Substitutions in an antibody Fv against a DUF3553 domain-containing protein

The starting design is an antibody Fv modelled against the strands and loops of a DUF3553 domain-containing protein from Bacillota. All structures and outcomes here are computed, and none has been confirmed by experiment.

Target: MLDHTEIKKGDRVRHRLFGKGTVTDTLSLGDDTVVTIEFDSGVTKKLCVVVSDLEYADDMPEQKNS

Starting design: VH: QVQLVQSGAEVKKPGSSVKVSCKASGGIFSDQILHWVRQAPGQGLEYLGYIFPFDDYTNYNEKFKGRVTITADKSTSTAYMELSSLRSEDTAVYYCARLFTFSSEPGGGYWGQGTMVTVSS VL: DVVMTQSPLSLPVTLGQPASISCRSSQSLLKSNGDTDLYWFQQRPGQSPRRLIYKASNRDSGVPDRFSGSGSGTDFTLKISRVEAEDVGVYYCMQAAHGPLTFGQGTKLEIK

The predicted pose of the binder on its target:
């Protein structure tokens, strides 16, 4: 489980249900941080870090073919 | 343009509950973090808690543990704060607010107009 | 809880002169990601507060450039370079680095 006080724009993360994505924005709420994640699947979600079971990933973002 | 419009003033007896509404317009409601703050007459600001309507995630100041409940209704773009077991010390103006905005969103923090809650016998 | 201490609590100022408000936190507001979660709000008489400064030093849209925020760690300052009549009100700092969110006691700015 990653530390919500350390997560930043550009971090690669993995969610058990949504897969891998890149953090594009953060917003501190004190005891938690809300992150905007662009998942490699193409969906974008805003998630509260503490309750979302996010992990750091050590990969590069997947490129999307047009 | 974001606006937060709150329900009207209330007079309550000790031991009762109050539920204040906050209707948001502008932006995507489910993406807004809505905070609740109160201000007793002639006093400073005191934080109650927040809701993230996207997943109904809430967080409360432990000082109000067990007495405050914050909810949201996405279909009406309205958040609610309920405070139970009211005491005279709960007399205050209650505000809903967007204290923070994401860096990708324009504008500053916005507060509702406030709702005066008076607790007296 | 993080205690936010403002100084002075009352600030009479002559029109056109500078004003400075101090805010100190009982714990560092700097996060590992580099953010400093310190905010300044202005509450004019009879009005709801409005945000002036976010993340210690960033002025909100529509806030005059005579307002500036500075500081880091535990010591923060709000400055008004030339006070105008519309600046009368109470100024609050707030921290968002640690739960619960906490405010300073407020500084009442008045024109003398």
């Amino acid at each position: 489980m990653l530390d919500h006080t350390e997560i930043k724009k550009g971090d690669r993360v993995r969610h058990r249900l949504f897969g891998k994505g890149t953090v594009t924005d953060t917003l501190s709420l004190g005891d938690d941080t809300v992150v905007t994640i662009e998942f490699d699947s193409g969906v974008t979600k805003k998630l509260c870090v503490v309750v979302s079971d996010l992990e750091y990933a050590d990969d590069m973002p997947e490129q999307k073919n047009s | 343009q974001v606006q937060l419009v709150q329900s009207g003033a209330e007079v309550k007896k000790p031991g009762s509950s109050v539920k204040v509404s906050c209707k948001a317009s502008g932006g995507i409601f489910s993406d807004q973090i809505l905070h609740w703050v109160r201000q007793a007459p002639g006093q400073g600001l005191e934080y109650l808690g927040y809701i993230f309507p996207f997943d109904d995630y809430t967080n409360y100041n432990e000082k109000f543990k067990g007495r405050v409940t914050i909810t949201a209704d996405k279909s009406t773009s309205t958040a609610y704060m309920e405070l139970s077991s009211l005491r005279s010390e709960d007399t205050a103006v209650y505000y809903c607010a967007r204290l923070f905005t994401f860096s990708s969103e324009p504008g500053g923090g916005y507060w509702g107009q406030g709702t005066m809650v008076t607790v007296s016998s | 809880d993080v205690v936010m201490t403002q100084s002075p609590l009352s600030l009479p100022v002559t029109l056109g002169q500078p004003a400075s408000i101090s805010c100190r936190s009982s714990q560092s507001l700097l996060k590992s990601n580099g953010d400093t979660d310190l905010y300044w709000f202005q509450q004019r008489p009879g009005q709801s507060p409005r945000r002036l400064i976010y993340k210690a030093s960033n002025r909100d849209s529509g806030v005059p450039d005579r307002f500036s925020g500075s500081g880091s760690g535990t010591d923060f300052t709000l400055k008004i370079s030339r006070v105008e009549a519309e600046d009368v009100g109470v100024y609050y700092c707030m921290q968002a680095a640690h739960g619960p969110l906490t405010f300073g006691q407020g500084t009442k700015l008045e024109i003398k």

Numbering runs sequentially along each chain. Heavy-chain Ile33, Tyr50, Phe100 and Phe102 gather around a hydrophobic patch of target Leu27, Leu29 and Val34. Heavy-chain Phe52 lies against target Lys46 and Cys48, and heavy-chain Glu105 forms a salt bridge with that lysine. Light-chain CDR-L1 meets the target loop around Glu6, while CDR-L3 offers backbone hydrogen bonds to target Ser28, Gly30 and Asp31.

Light-chain N33S is expected to leave affinity about the same. Asparagine touches target Glu6 and hydrogen-bonds to the backbone of Thr5 and Ile7, whereas serine rests against target Lys8. Light-chain Lys31 also loses contact with target Thr5, so this loop seems to tolerate rearrangement. The starting design stays.

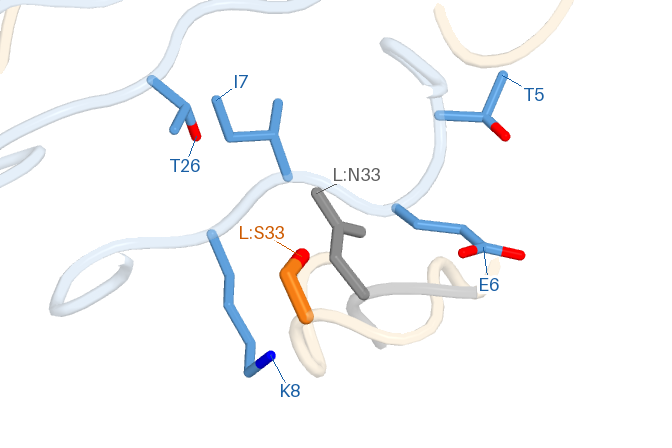
Light-chain N33S beside target Thr5 to Lys8, with the old side chain gray, the new one orange and target residues blue. Each close-up shows one of several predicted models, with close polar atoms joined by dashes; the text goes by what most predictions agree on, which may be fewer bonds.

Heavy-chain S104P makes no clear difference to predicted affinity. Serine only grazes target Asp25, and proline has no steady target contact. There is apparently little to lose here, and serine is retained.

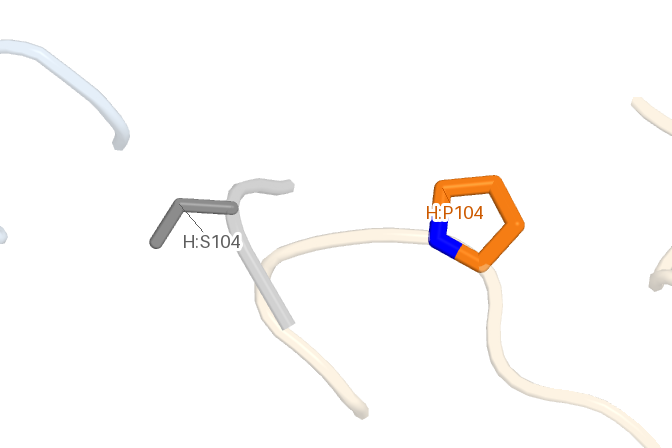
Heavy-chain S104P, with the old binder laid onto the new pose.

With light-chain S32D, expected affinity is essentially unchanged. Aspartate keeps the contact with target Glu6 and adds a backbone hydrogen bond to target Thr5, but places a negative charge near target Asp3 and Glu6. The bond and the repulsion may offset each other. The substitution is set aside.

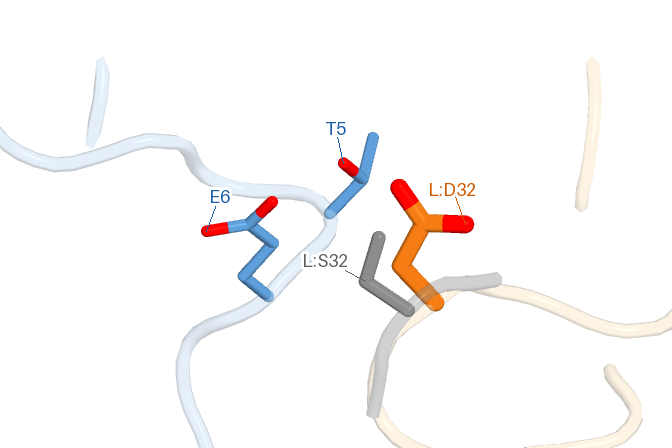
Light-chain S32D with target Thr5 and Glu6.

Heavy-chain F102N is expected neither to enhance nor to reduce affinity. Phenylalanine spreads across target Asp25, Thr26, Leu27, Val34 and Lys46. Asparagine reaches only Asp25 and hydrogen-bonds to it, while heavy-chain Ser103 loses its backbone bond to that residue. The contacts do not explain why shedding so much packing costs so little. Phenylalanine stays.

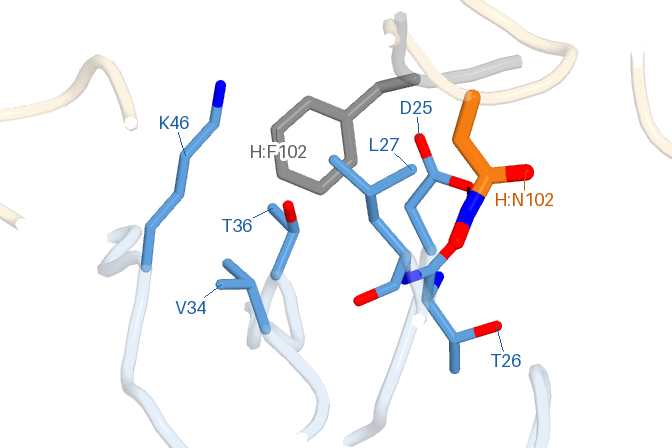
Heavy-chain F102N with target Asp25, Thr26, Leu27, Val34 and Lys46.

Predicted affinity holds level with heavy-chain F54P. The ring merely brushes target Lys45, and proline makes no lasting contact, which suggests a peripheral position. Light-chain Asn33 picks up a contact with target Lys8, but the variant is not carried forward.

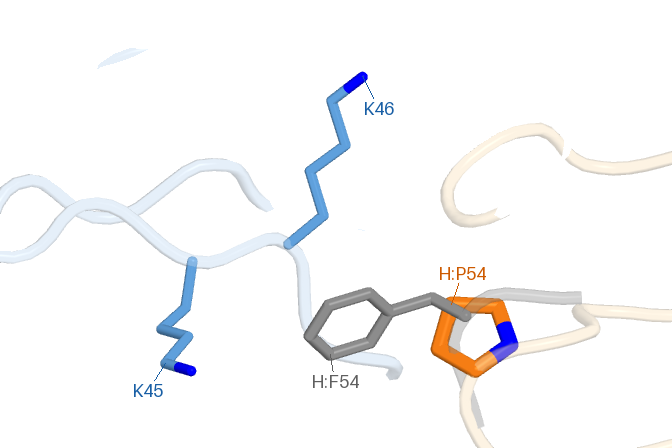
Heavy-chain F54P near target Lys45 and Lys46.

Heavy-chain F102M is expected to be neutral for affinity. Methionine covers much the same target surface as phenylalanine, exchanging Lys46 for Val35. A flexible hydrophobic chain can plausibly stand in for the ring, although the similar result with asparagine suggests that the position is simply permissive. Phenylalanine is again retained.

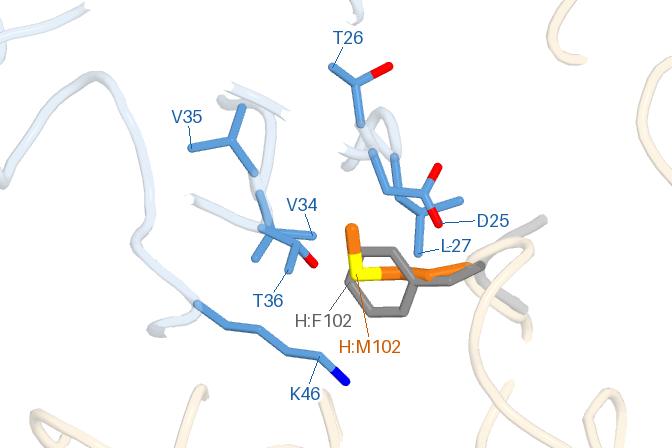
Heavy-chain F102M with target Asp25 to Leu27, Val34, Val35 and Lys46.

Heavy-chain F100V is expected to enhance affinity. In CDR-H3, phenylalanine contacts target Leu27 and Leu29, while valine contacts Leu27 alone. Heavy-chain Ser103 also loses a hydrogen bond to target Asp25, and light-chain Lys31 its contact with target Thr5. These losses do not explain the gain, though a compact side chain may fit more easily beside the leucines. This variant becomes the best design so far.

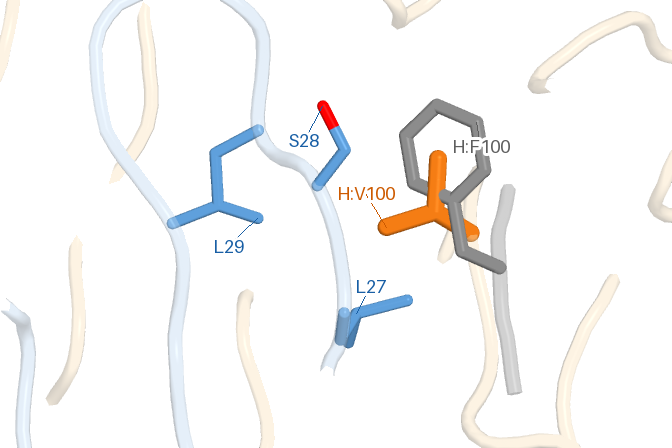
Heavy-chain F100V with target Leu27, Ser28 and Leu29.

Added to that design, heavy-chain I33V is expected to enhance affinity further. This CDR-H1 residue shifts from target Leu29 and Val34 to Leu27 and Leu29. Heavy-chain Tyr50 now lies against target Asp31, and both it and heavy-chain Asn59 gain hydrogen bonds to that aspartate. Trimming the side chain may let neighboring CDR-H2 settle against the acidic loop. Both valines are carried forward.

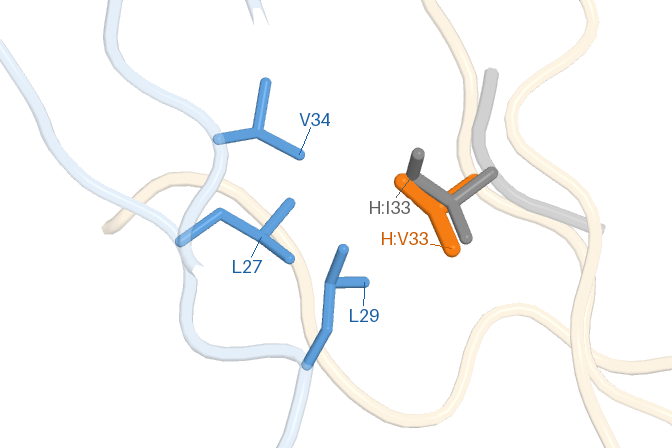
Heavy-chain I33V with target Leu27, Leu29 and Val34.

Enhanced affinity is expected from heavy-chain D55Q. Aspartate, in CDR-H2, scarcely reaches target Cys48 and Val51. Glutamine rests on target Leu47 and hydrogen-bonds to target Ser52 and the backbone of Cys48. Its extra length and its amide, which can both donate and accept hydrogen bonds, probably suit these polar groups. The substitution joins the best design so far.

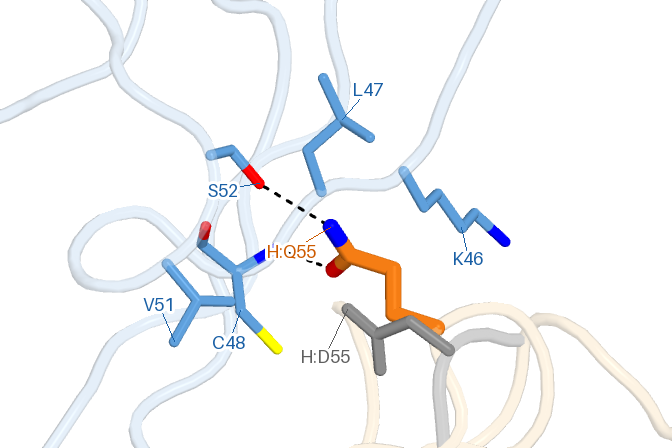
Heavy-chain D55Q with target Leu47, Cys48, Val51 and Ser52.

At the same position, heavy-chain Q55I is expected to reduce affinity. Isoleucine touches target Cys48, but its side chain cannot make glutamine's hydrogen bonds. Heavy-chain Tyr57 also loses its hold on target Asp32, and light-chain Ala96 its backbone bond to target Gly30. Together with the aspartate result, this suggests that the site rewards reach combined with hydrogen bonding. Glutamine stays.

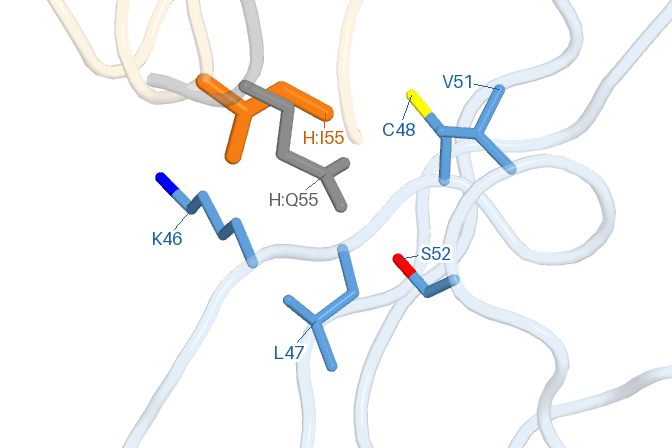
Heavy-chain Q55I with target Leu47, Cys48, Val51 and Ser52.

Light-chain A96Y is expected to match the best design so far in affinity. Tyrosine keeps the backbone bond to target Gly30 and adds packing against Leu29 and Gly30, but lacks alanine's backbone bond to target Ser28. Heavy-chain Tyr50 and Asn59 also lose their hydrogen bonds to target Asp31. The new packing may only repay those losses, and alanine is kept.

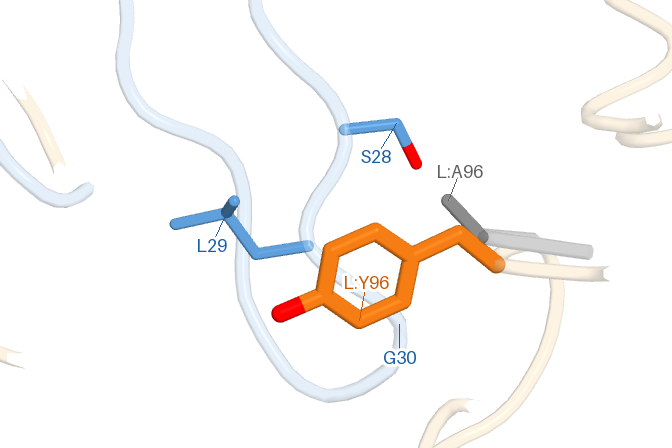
Light-chain A96Y with target Ser28, Leu29 and Gly30.

For heavy-chain Y50H, no real change in affinity is predicted. Histidine still sits against target Leu29 but hydrogen-bonds to target Asp32 in place of Asp31. Heavy-chain Asn59 lets go of target Asp31, while the backbone of light-chain Gly99 bonds to it. The acidic loop seems to accept alternative partners. Tyrosine remains.

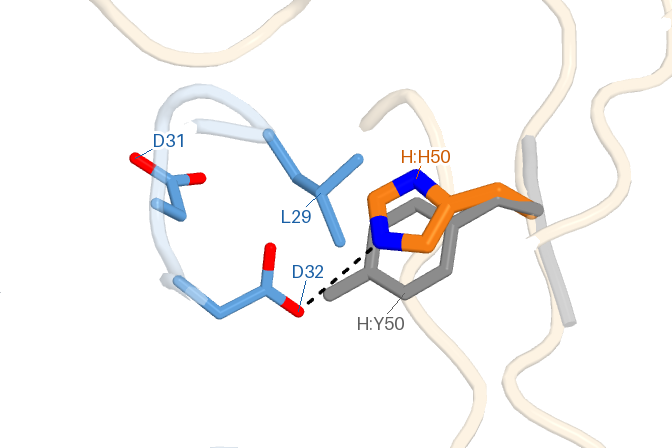
Heavy-chain Y50H with target Leu29, Asp31 and Asp32.

Light-chain D35T leaves expected affinity about where it is. Aspartate has only a glancing contact with target Thr26, and threonine has no stable one. The charge probably matters little at this margin, and the substitution is not adopted.

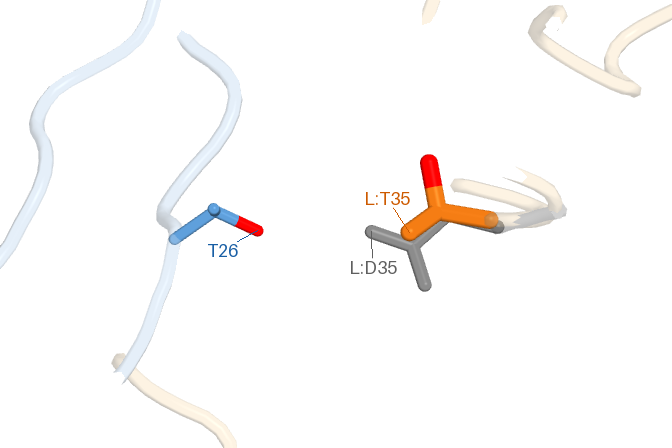
Light-chain D35T near target Thr26.

Heavy-chain T101S has no evident effect on predicted affinity. Both residues only skim target Leu27, so threonine's methyl group appears dispensable, even though heavy-chain Val33 loses contact with that leucine in this variant. Threonine stays.

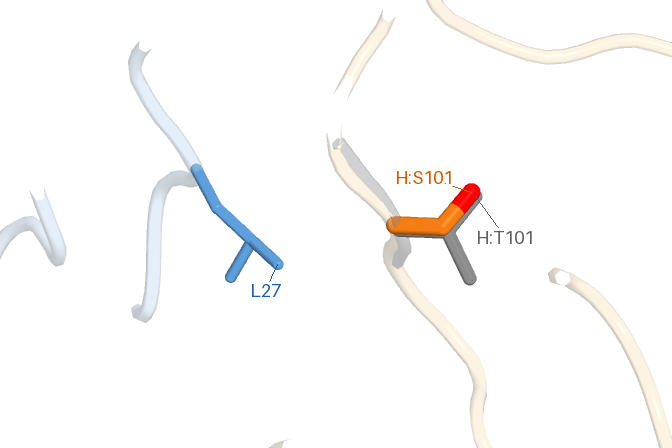
Heavy-chain T101S near target Leu27.

Affinity is expected to stay much the same with light-chain H98Q. Histidine and glutamine alike hardly meet target Gly30, which probably leaves their different chemistry little to act on. Histidine is retained.

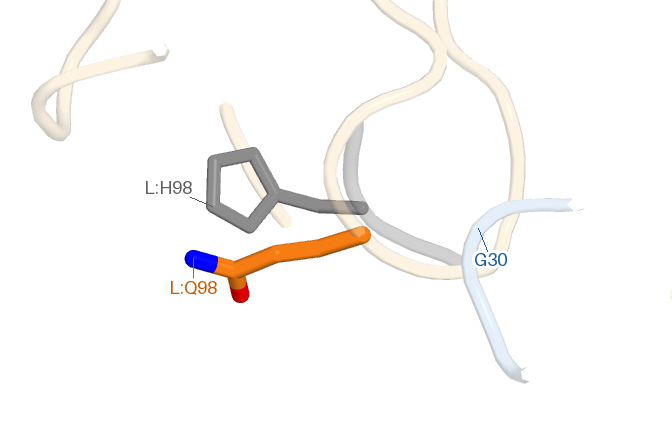
Light-chain H98Q near target Gly30.

The best design overall carries heavy-chain I33V+D55Q+F100V with an unchanged light chain. Together these substitutions are expected to enhance affinity greatly over the start, and the interface is predicted with confidence.

Final design: VH: QVQLVQSGAEVKKPGSSVKVSCKASGGIFSDQVLHWVRQAPGQGLEYLGYIFPFQDYTNYNEKFKGRVTITADKSTSTAYMELSSLRSEDTAVYYCARLVTFSSEPGGGYWGQGTMVTVSS VL: DVVMTQSPLSLPVTLGQPASISCRSSQSLLKSNGDTDLYWFQQRPGQSPRRLIYKASNRDSGVPDRFSGSGSGTDFTLKISRVEAEDVGVYYCMQAAHGPLTFGQGTKLEIK

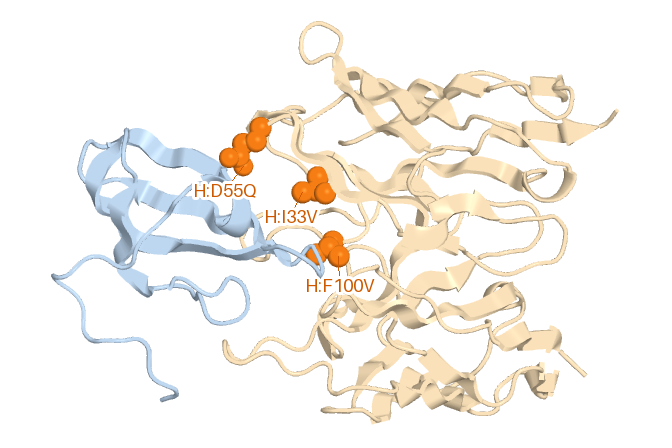
The whole final complex, with the target pale blue, the binder pale orange and side chains that differ from the start as orange spheres.

Against this target, the predictions favor compact hydrophobic side chains at the patch around Leu27 and Leu29. Valine is preferred to the larger starting residue at both heavy-chain positions 33 and 100. At heavy-chain position 55, they favor glutamine, a neutral polar side chain long enough to hydrogen-bond to target Ser52 and the Cys48 backbone.

Around these positions, the favored model has heavy-chain Tyr50, Tyr57 and Asn59 hydrogen-bonding to target Asp31 and Asp32. Heavy-chain Phe52 covers target Val34, Lys46 and Cys48, and heavy-chain Asp31 and Glu105 form salt bridges with that lysine. Heavy-chain Ser103 and Ser104 bond to target Asp25, and the backbone of light-chain Ala96 holds target Ser28 and Gly30. Many of these binder residues are never varied, so their importance is inferred from the structure alone. Heavy-chain position 102 shows the limits of such inference, since it packs broadly yet accepts methionine or asparagine in the starting design.

The predictions argue against extra bulk at heavy-chain positions 33 and 100, and against a short acidic or purely hydrophobic side chain at heavy-chain position 55. At the rim, they give no advantage to substitutions that still leave the side chain short of the target.